Biochemist: The target is a bacterial peptidase of the S24/S26 group, and the binder is an antibody Fv.

Target sequence: MATVTFDPDCSMDLNLELIKRPASTFFMRAAGTSMTGAGIYPEDILIVDRSLEATDRKVIIAIVNGELTVKRLRLKDGRAFLVAENEGYPPIEITGHMEFAVWGVVTYVVHSV

Starting heavy (VH) and light (VL) chains: VH: QVQLVQSGAEVKKPGSSVKVSCKASGGTIRFAEISWVRQAPGQGLEWMGWINAVAGKTNYAQKFQGRVIITADESSNTAYMELNSLKSEDTAVYYCAKEQPIPSITPRGLSIYTFGIWGQGTMVTVSS VL: DIVLTQTPLSLPVSLGDQASISCRSSQSLLRSNGNNYLHWYLQKPGQSPKLLIYKASNRASGVPDRFSGSGSGTDFTLKISRVEAEDLGVYFCSQIGYGLYMTFGAGTKLELK

In silico complex, binder last:
Amino acid sequence: MATVTFDPDCSMDLNLELIKRPASTFFMRAAGTSMTGAGIYPEDILIVDRSLEATDRKVIIAIVNGELTVKRLRLKDGRAFLVAENEGYPPIEITGHMEFAVWGVVTYVVHSV
Amino acid sequence: QVQLVQSGAEVKKPGSSVKVSCKASGGTIRFAEISWVRQAPGQGLEWMGWINAVAGKTNYAQKFQGRVIITADESSNTAYMELNSLKSEDTAVYYCAKEQPIPSITPRGLSIYTFGIWGQGTMVTVSS
Amino acid sequence: DIVLTQTPLSLPVSLGDQASISCRSSQSLLRSNGNNYLHWYLQKPGQSPKLLIYKASNRASGVPDRFSGSGSGTDFTLKISRVEAEDLGVYFCSQIGYGLYMTFGAGTKLELK
Repeated sequence: MATVTFDPDCSMDLNLELIKRPASTFFMRAAGTSMTGAGIYPEDILIVDRSLEATDRKVIIAIVNGELTVKRLRLKDGRAFLVAENEGYPPIEITGHMEFAVWGVVTYVVHSV
Repeated sequence: QVQLVQSGAEVKKPGSSVKVSCKASGGTIRFAEISWVRQAPGQGLEWMGWINAVAGKTNYAQKFQGRVIITADESSNTAYMELNSLKSEDTAVYYCAKEQPIPSITPRGLSIYTFGIWGQGTMVTVSS
Repeated sequence: DIVLTQTPLSLPVSLGDQASISCRSSQSLLRSNGNNYLHWYLQKPGQSPKLLIYKASNRASGVPDRFSGSGSGTDFTLKISRVEAEDLGVYFCSQIGYGLYMTFGAGTKLELK
């Protein structure tokens, strides 16, 4: 059973709370369904910070072969994988033959209900 | 393999404007910040601002806020820096520099913030 | 704003000497991920700057191992173990802040005695 409580600060400025570094913060619209298991749905607003380094288990925006994609980064034993949060999408191992770069780290999702 | 080629030298009068171009080849500017950095004769490097072309987002150094306009045209793969209300102290070489990702799949993590690709520089001389 | 102070401003050397250049930051450049976001560039006469060292101690591609960077927090050092003629020029330290803005030290001119 879900439980709710009040935020102790009754006055909240979402820019101040969610955007720690405005100059390096970018907003994107999610497309597709590869991240629904992480609560990211088509048309959600992704808050992306390009000043952060990607680490294991972060949701990132990656450049893969000239295209932007949103995935979870997994780093294991010197290997890196882009993992969807949807069973219908297999993991992609990042190899030295791929055009790959981290574009930014997703810090928040804004989902309309 | 990415190269940045800038427009040629310019001589300008005080109070006028200059627009320097920075054309990329061997790679797209779409995803990266393109920074502009200037160097007055015999002086150090001074960052002016950047643009991220795909997002259309800019960030200007406080000193240049209100005088500098940085734009990008993805179709021509070119960034531009326009500096208005020129003064003699604006005499400098103007460089564009592109962010280059440094991929690291090792425990060091992944970094995207170095400016390893620089244009050749554009001399702008402001004199009456 | 973060201020970077380089010393010395001029460093006369003989070929084969060791060289050491200091950069002090007005604020810590150590982030919570354990990385120091301090970078080193070399500008040879008549040329644009080239990246030598990123994140305090990592050599950029193609940079000889005679170049090394060290330091943490506010104090950083670039060392050249055996100066060669092609190493002459002006060395700049630089930082990229969380807002993706850059600042530069004033530069250190490495020149022949």

Where does the antibody sit?

Structural biologist: Across hydrophobic strand residues, including Phe26, Ile63, Leu68, Leu73 and Phe100, and a polar loop carrying Arg50, Ser51 and Glu53. Numbering runs sequentially along each chain; antibody residues are marked heavy or light, and the rest are the target's. All structures here are computed, and each edit's effect is inferred from the predicted interface rather than measured.

Biochemist: What happens with glycine in place of heavy Pro101 and tyrosine in place of heavy Leu110?

Structural biologist: Predicted affinity is about the same, so the starting antibody remains the working design. Glycine gives up proline's packing on Ala101. Tyrosine keeps Phe100 and Val102 but loses Leu73 and a backbone hydrogen bond to Ala54. The contacts don't explain why these losses cost so little.

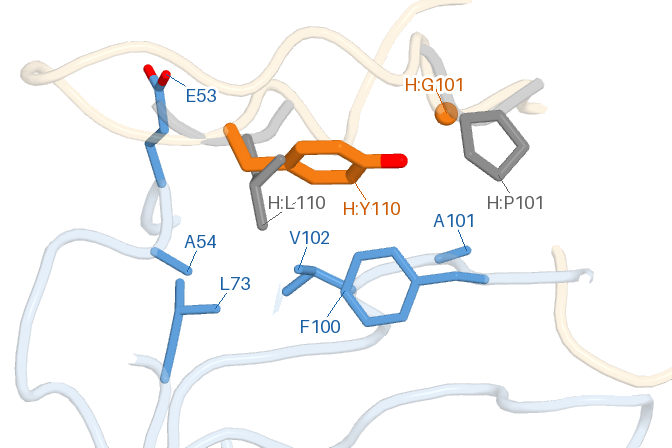
Heavy Gly101 and Tyr110 near target Ala101 and Phe100, with old side chains gray, new ones orange and target residues blue. The close-ups each come from a single predicted structure, whose polar contacts are dashed; only those that persist from model to model count as bonds in the text.

Biochemist: And leucine in place of heavy Pro103, with valine in place of heavy Leu110?

Structural biologist: That is predicted to bind better and becomes the working design. Leucine packs against Phe100, which proline only grazed. Valine trades Phe100 for Leu75, keeping Leu73, Val102 and the Ala54 bond, while heavy Tyr113 shifts from Arg50 to Val102. Together, the edits may cover this hydrophobic patch better.

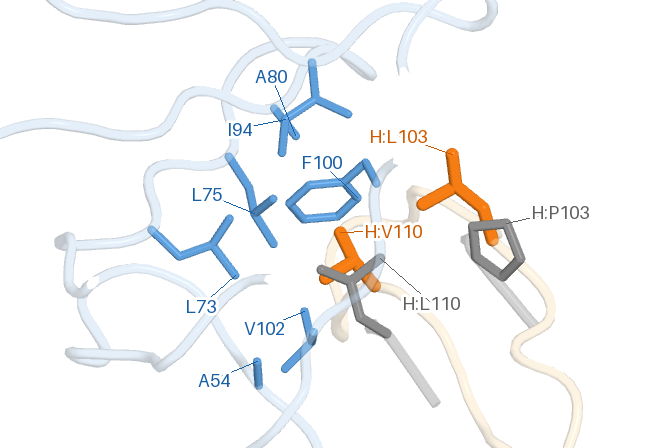
Heavy Leu103 and Val110 with target Leu73, Leu75 and Phe100.

Biochemist: What about tyrosine in place of heavy Glu33 and methionine in place of heavy Lys57?

Structural biologist: Predicted affinity is far lower, and we drop both. Glutamate formed a salt bridge with Arg50, while lysine hydrogen-bonded to the Pro22 and Thr25 backbone. Neither replacement is charged, which may be why, but the model cannot place this antibody reliably, so its new contacts are unknown.

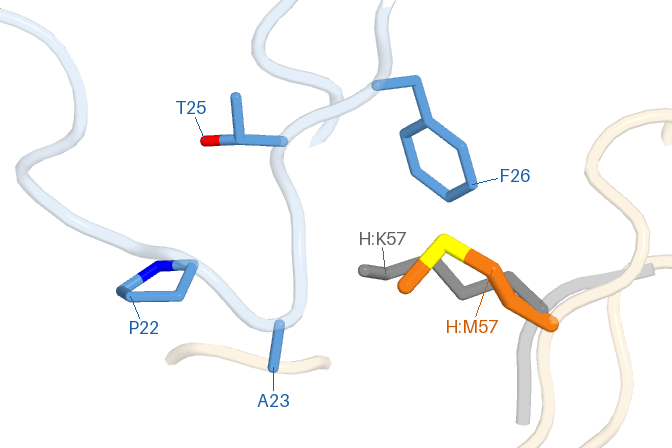
Methionine in place of heavy Lys57, with target Pro22, Thr25 and Phe26.

Biochemist: Leucine in place of heavy Glu99, and histidine in place of heavy Tyr113?

Structural biologist: The modelled interface is about as good, and neither is kept. Leucine forfeits the other salt bridge to Arg50; histidine retains tyrosine's hydrogen bond to the Val102 backbone, without the packing. Perhaps heavy Glu33 is partner enough for Arg50.

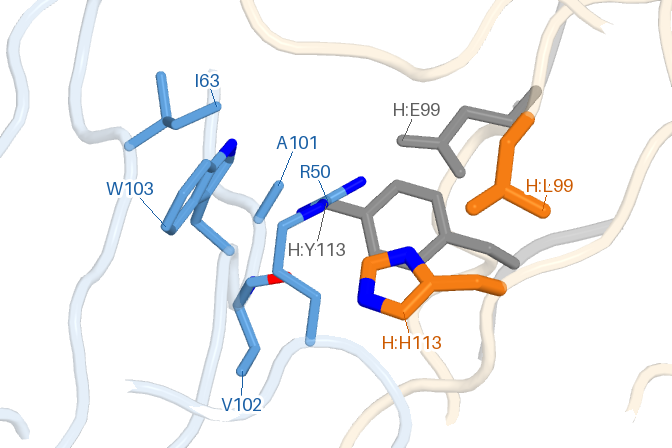
Heavy Leu99 and His113 with target Arg50 and Val102.

Biochemist: How does tyrosine in place of heavy Gly109 fare, with phenylalanine in place of light Tyr37?

Structural biologist: The pair is expected to hurt, so the working design stands. The new tyrosine rests on Thr55, which glycine only brushed. Phenylalanine lacks the hydroxyl that bonded to Glu53. Either that loss or the added bulk could be responsible.

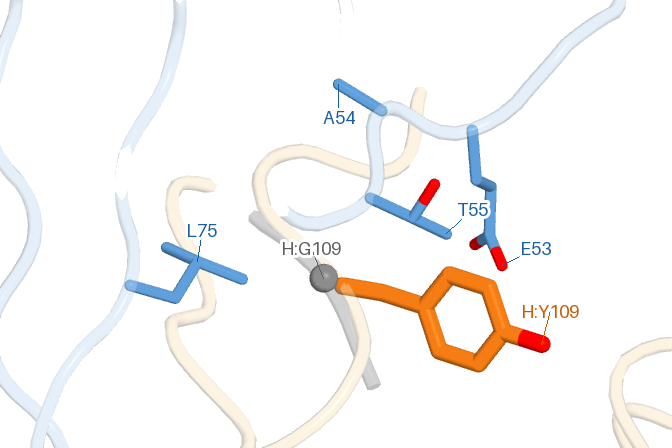
Tyrosine in place of heavy Gly109, near target Ala54 and Thr55.

Biochemist: Suppose we put tyrosine in place of heavy Phe31, isoleucine in place of heavy Asn52 and threonine in place of heavy Gly109?

Structural biologist: The modelled interface improves, and all three join the working design. Tyrosine loses Gly66 but keeps the packing on Ile63 and Leu68 and a backbone bond to Trp103. Isoleucine, a hydrophobic neighbour for Phe26, holds asparagine's contact there and adds Arg50. Threonine, like glycine, only skims the target. The credit cannot be divided yet.

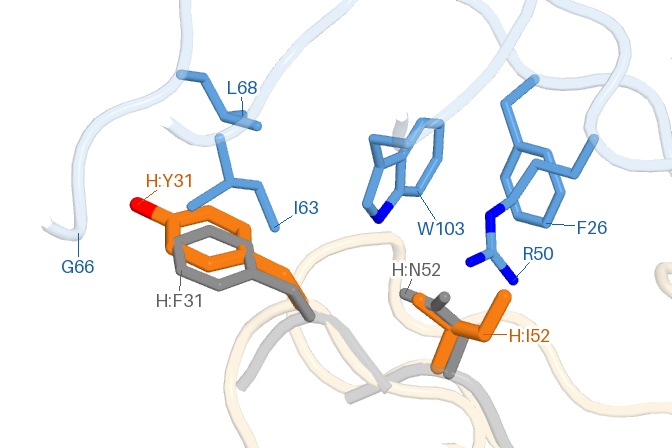
Heavy Tyr31 and Ile52 with target Phe26, Arg50, Ile63 and Leu68.

Biochemist: Then isoleucine in place of heavy Thr106, and histidine in place of light Tyr98?

Structural biologist: This design is predicted to bind worse and is set aside. Isoleucine loses threonine's faint contact with Leu75. Tyrosine lay against Arg50, whereas the smaller histidine just reaches Ser51, so lost packing may contribute.

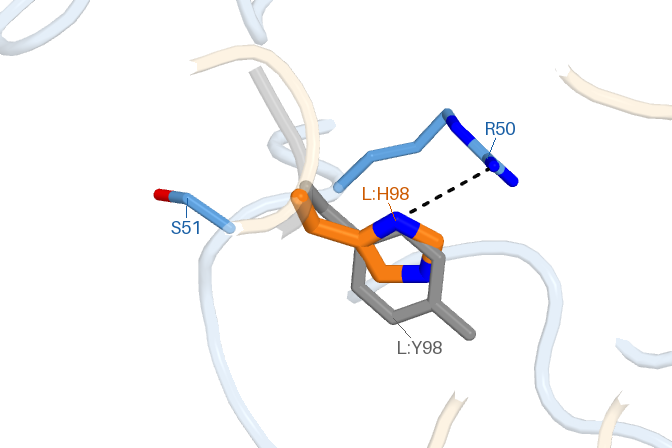
Histidine in place of light Tyr98, near target Arg50 and Ser51.

Biochemist: What if we revert to glycine in place of heavy Thr109 and leucine in place of heavy Val110?

Structural biologist: Predicted affinity hardly moves, so threonine and valine stay. Both residues at heavy 109 make only glancing contacts. Leucine covers Leu73 and Phe100 as valine does here, and restores the Ala54 backbone bond. This suggests the earlier gains owe more to the accompanying edits.

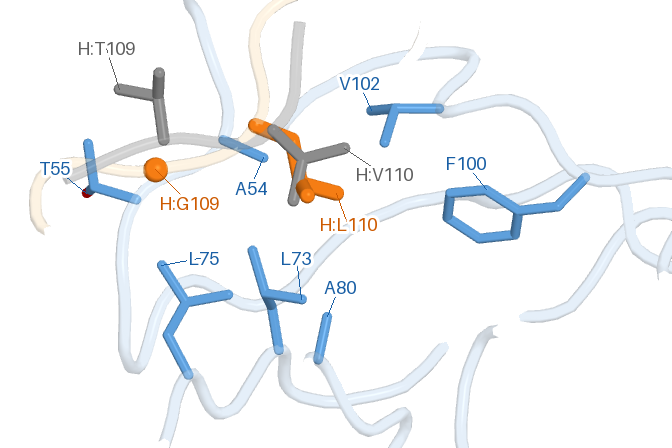
Heavy Gly109 and Leu110 with target Ala54, Leu73 and Phe100.

Biochemist: And phenylalanine in place of both heavy Trp50 and heavy Asn59?

Structural biologist: The modelled interface deteriorates sharply, and both are discarded. Tryptophan packed against Phe26; the smaller ring loses that and merely grazes Ala23. The other phenylalanine sits more firmly on Ala23 than asparagine did, but that is probably poor compensation for an aromatic contact.

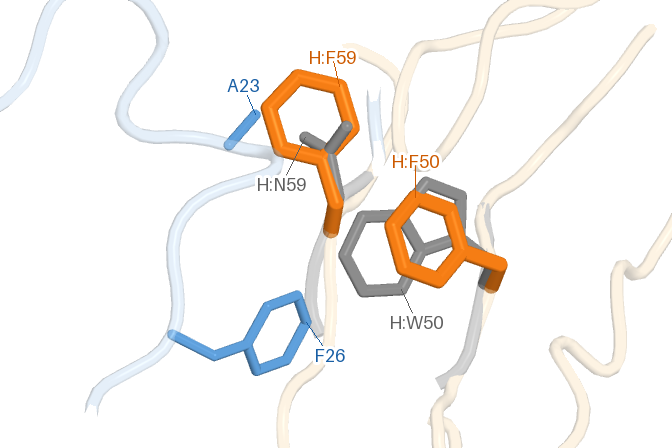
Heavy Phe50 and Phe59 with target Ala23 and Phe26.

Biochemist: How about glycine in place of heavy Tyr31, alanine in place of heavy Thr109 and phenylalanine in place of heavy Tyr113?

Structural biologist: These are expected to reduce affinity greatly, so none is kept. Glycine retains the Trp103 backbone bond but has no side chain to cover Ile63 and Leu68. Alanine remains peripheral, and phenylalanine packs on Val102 without tyrosine's hydrogen bond. The salt bridge from heavy Glu33 to Arg50 also disappears. The uncovered hydrophobic patch is a plausible cause, though not isolated.

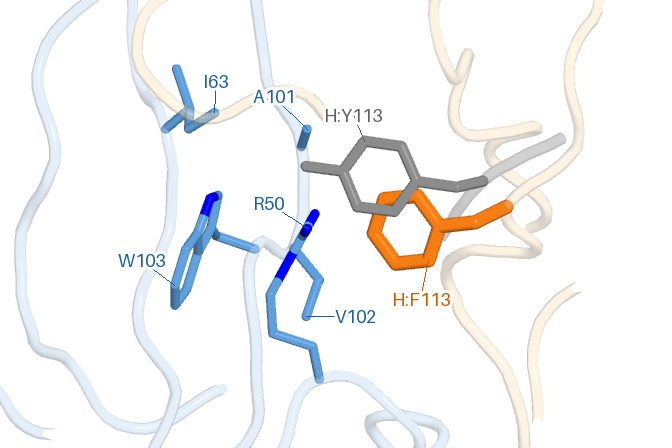
Phenylalanine in place of heavy Tyr113, near target Val102 and Trp103.

Biochemist: What does valine do in place of both heavy Tyr31 and heavy Ile52?

Structural biologist: It is predicted to bind about equally well, leaving the working design unchanged. Heavy Val31 still covers Ile63 and Leu68, and packs on Trp103 besides bonding to it. Heavy Val52 keeps Phe26 but loses Arg50. Apparently these positions can manage with modest hydrophobic side chains.

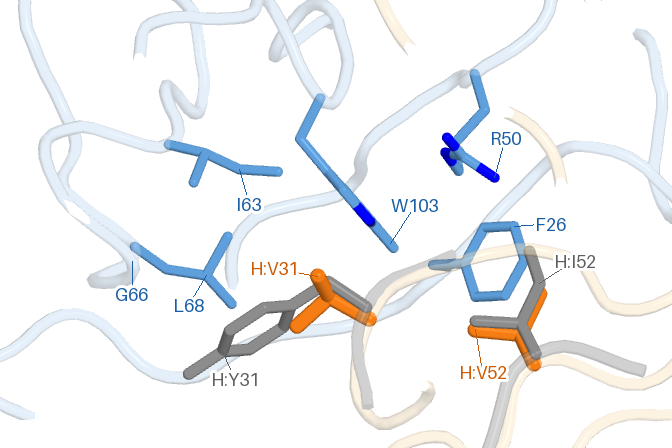
Heavy Val31 and Val52 with target Phe26, Ile63, Leu68 and Trp103.

Biochemist: Serine in place of heavy Tyr113, with glycine in place of light Asn33?

Structural biologist: They are expected to enhance affinity, and both enter the working design. Serine abandons tyrosine's packing and hydrogen bond at Val102. Glycine bonds to Glu53 through its backbone, replacing asparagine's side-chain bond. Smaller residues might let the loops settle better, but the contacts alone don't account for the gain.

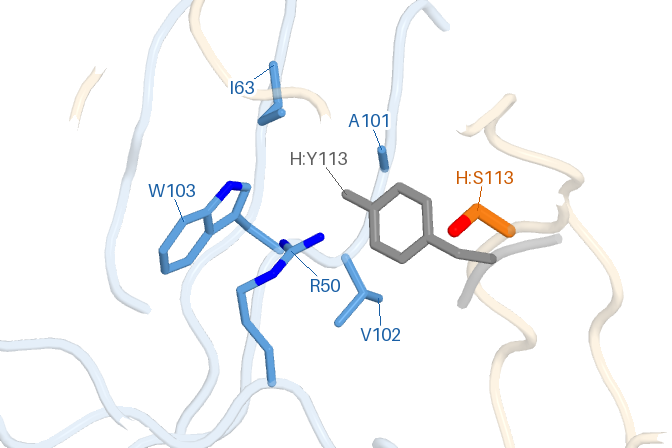
Serine in place of heavy Tyr113, with target Arg50 and Val102.

Biochemist: What of lysine in place of heavy Arg108 and proline in place of heavy Ile112?

Structural biologist: Predicted affinity is lower, so we keep neither. Lysine skims Asp56, Leu75 and their surroundings as arginine did, and neither residue at heavy 112 holds a steady contact. Proline might constrain the loop unfavorably; the contacts offer no explanation.

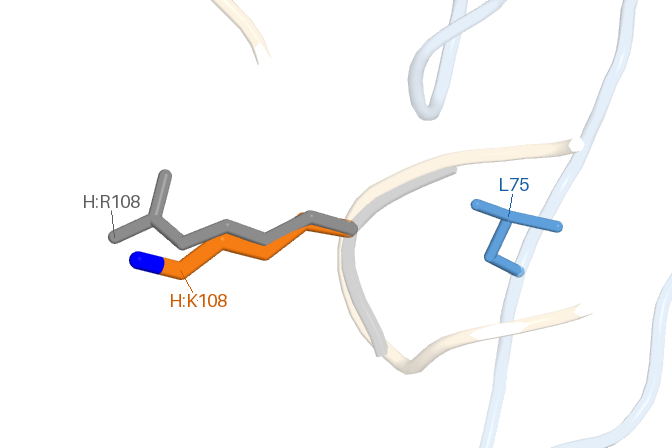
Lysine in place of heavy Arg108, near target Leu75.

Biochemist: Take tyrosine in place of heavy Ile112, glutamate in place of light Tyr98 and leucine in place of light Met102.

Structural biologist: These are expected neither to help nor to hurt, and are left out. Heavy 112 and light 102 make no lasting contact before or after. Glutamate brushes Ser24 and Ser51, as tyrosine does by now, and approaches Arg21 without forming a salt bridge.

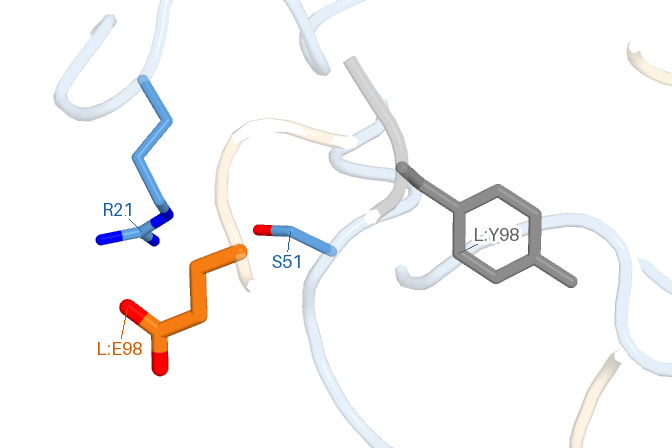
Glutamate in place of light Tyr98 near target Arg21 and Ser51, with the old binder laid onto the new pose.

Biochemist: And phenylalanine in place of heavy Leu103, plus isoleucine in place of light Gly33?

Structural biologist: The modelled interface deteriorates, so both go. Phenylalanine adds Thr95 and Gly96 to leucine's contacts with Ile94 and Phe100. Isoleucine presses against Glu53 and Thr55, but glycine's backbone bond is lost. Giving a carboxylate a greasy neighbour instead of a hydrogen bond may outweigh the extra packing.

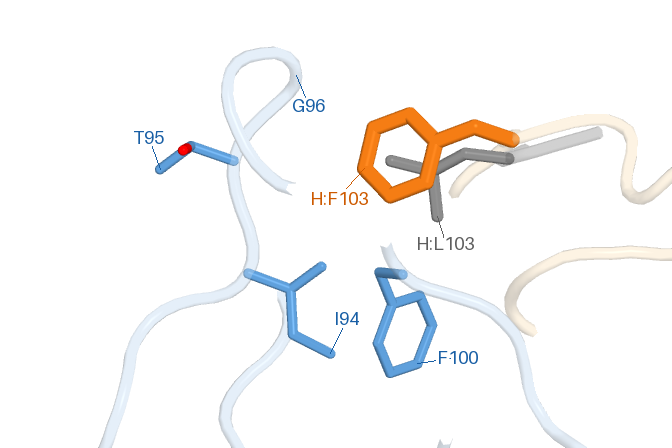
Phenylalanine in place of heavy Leu103, with target Ile94, Thr95, Gly96 and Phe100.

Biochemist: Lysine in place of light Tyr37, and glutamine in place of light Tyr98?

Structural biologist: Predicted affinity is essentially level, and the working design holds. Lysine lies against Glu53 without tyrosine's hydrogen bond, though its positive charge may compensate. Glutamine exchanges faint contacts with Ser24 and Ser51 for packing on Arg21.

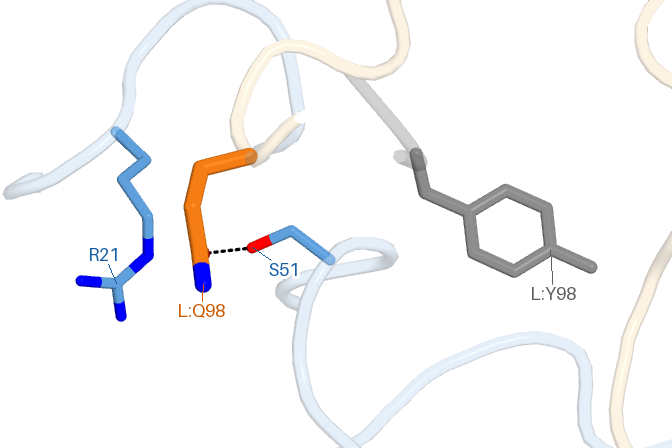
Glutamine in place of light Tyr98 near target Arg21 and Ser51, with the old binder laid onto the new pose.

Biochemist: What about valine in place of heavy Arg108 and isoleucine in place of heavy Thr109?

Structural biologist: That is predicted to bind worse and is not adopted. Valine settles on Thr55, which arginine only brushed, and isoleucine leaves threonine's Glu53 contact for Leu75 and Phe100. Meanwhile heavy Val110 loses Ala54 and Leu73, and heavy Leu103 loses Ile94, suggesting the new contacts displace better ones.

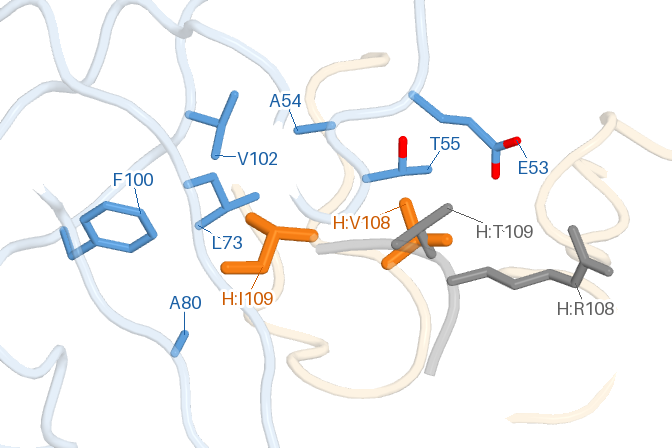
Heavy Val108 and Ile109 near target Thr55 and Phe100, with the old binder laid onto the new pose.

Biochemist: Which design comes out best?

Structural biologist: The one with heavy Tyr31, Ile52, Leu103, Thr109, Val110 and Ser113, and light Gly33. It is predicted to bind far better than the start, with a confidently modelled interface.

Its sequences are: VH: QVQLVQSGAEVKKPGSSVKVSCKASGGTIRYAEISWVRQAPGQGLEWMGWIIAVAGKTNYAQKFQGRVIITADESSNTAYMELNSLKSEDTAVYYCAKEQPILSITPRTVSISTFGIWGQGTMVTVSS VL: DIVLTQTPLSLPVSLGDQASISCRSSQSLLRSGGNNYLHWYLQKPGQSPKLLIYKASNRASGVPDRFSGSGSGTDFTLKISRVEAEDLGVYFCSQIGYGLYMTFGAGTKLELK

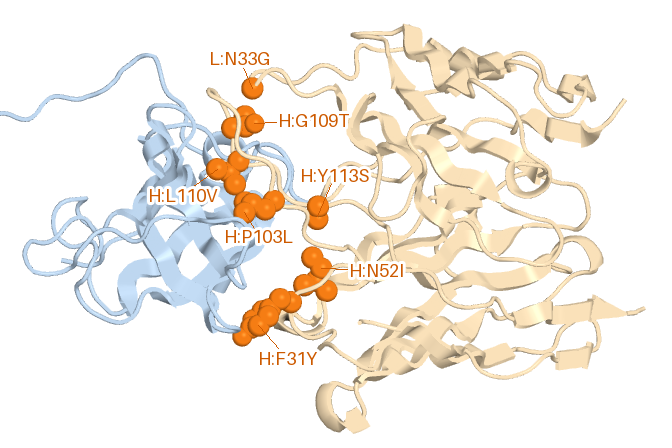
The whole final complex, target pale blue and binder pale orange, with side chains that differ from the start as orange spheres.

Biochemist: So what does this target want?

Structural biologist: The predictions favor hydrophobic cover on its strands: tyrosine or valine at heavy 31 for Ile63 and Leu68, heavy Trp50 and an aliphatic heavy 52 for Phe26, heavy Leu103 for Ile94 and Phe100, and valine or leucine at heavy 110 for Leu73. Its loops suit polar partners: heavy Glu33 for Arg50, heavy Lys57 for the backbone around Pro22, and hydrogen-bond donors at light 33, 35 and 37 for Glu53. Small residues at heavy 113 and light 33 are favored together.

Since the edits came in groups, the cautions are inferences. Avoid removing the side chain at heavy 31, shrinking heavy Trp50, or stripping the charges from heavy 33 and 57 together. Be wary of bulk at heavy 109, proline at heavy 112, and hydrophobic replacements for the light-chain donors around Glu53.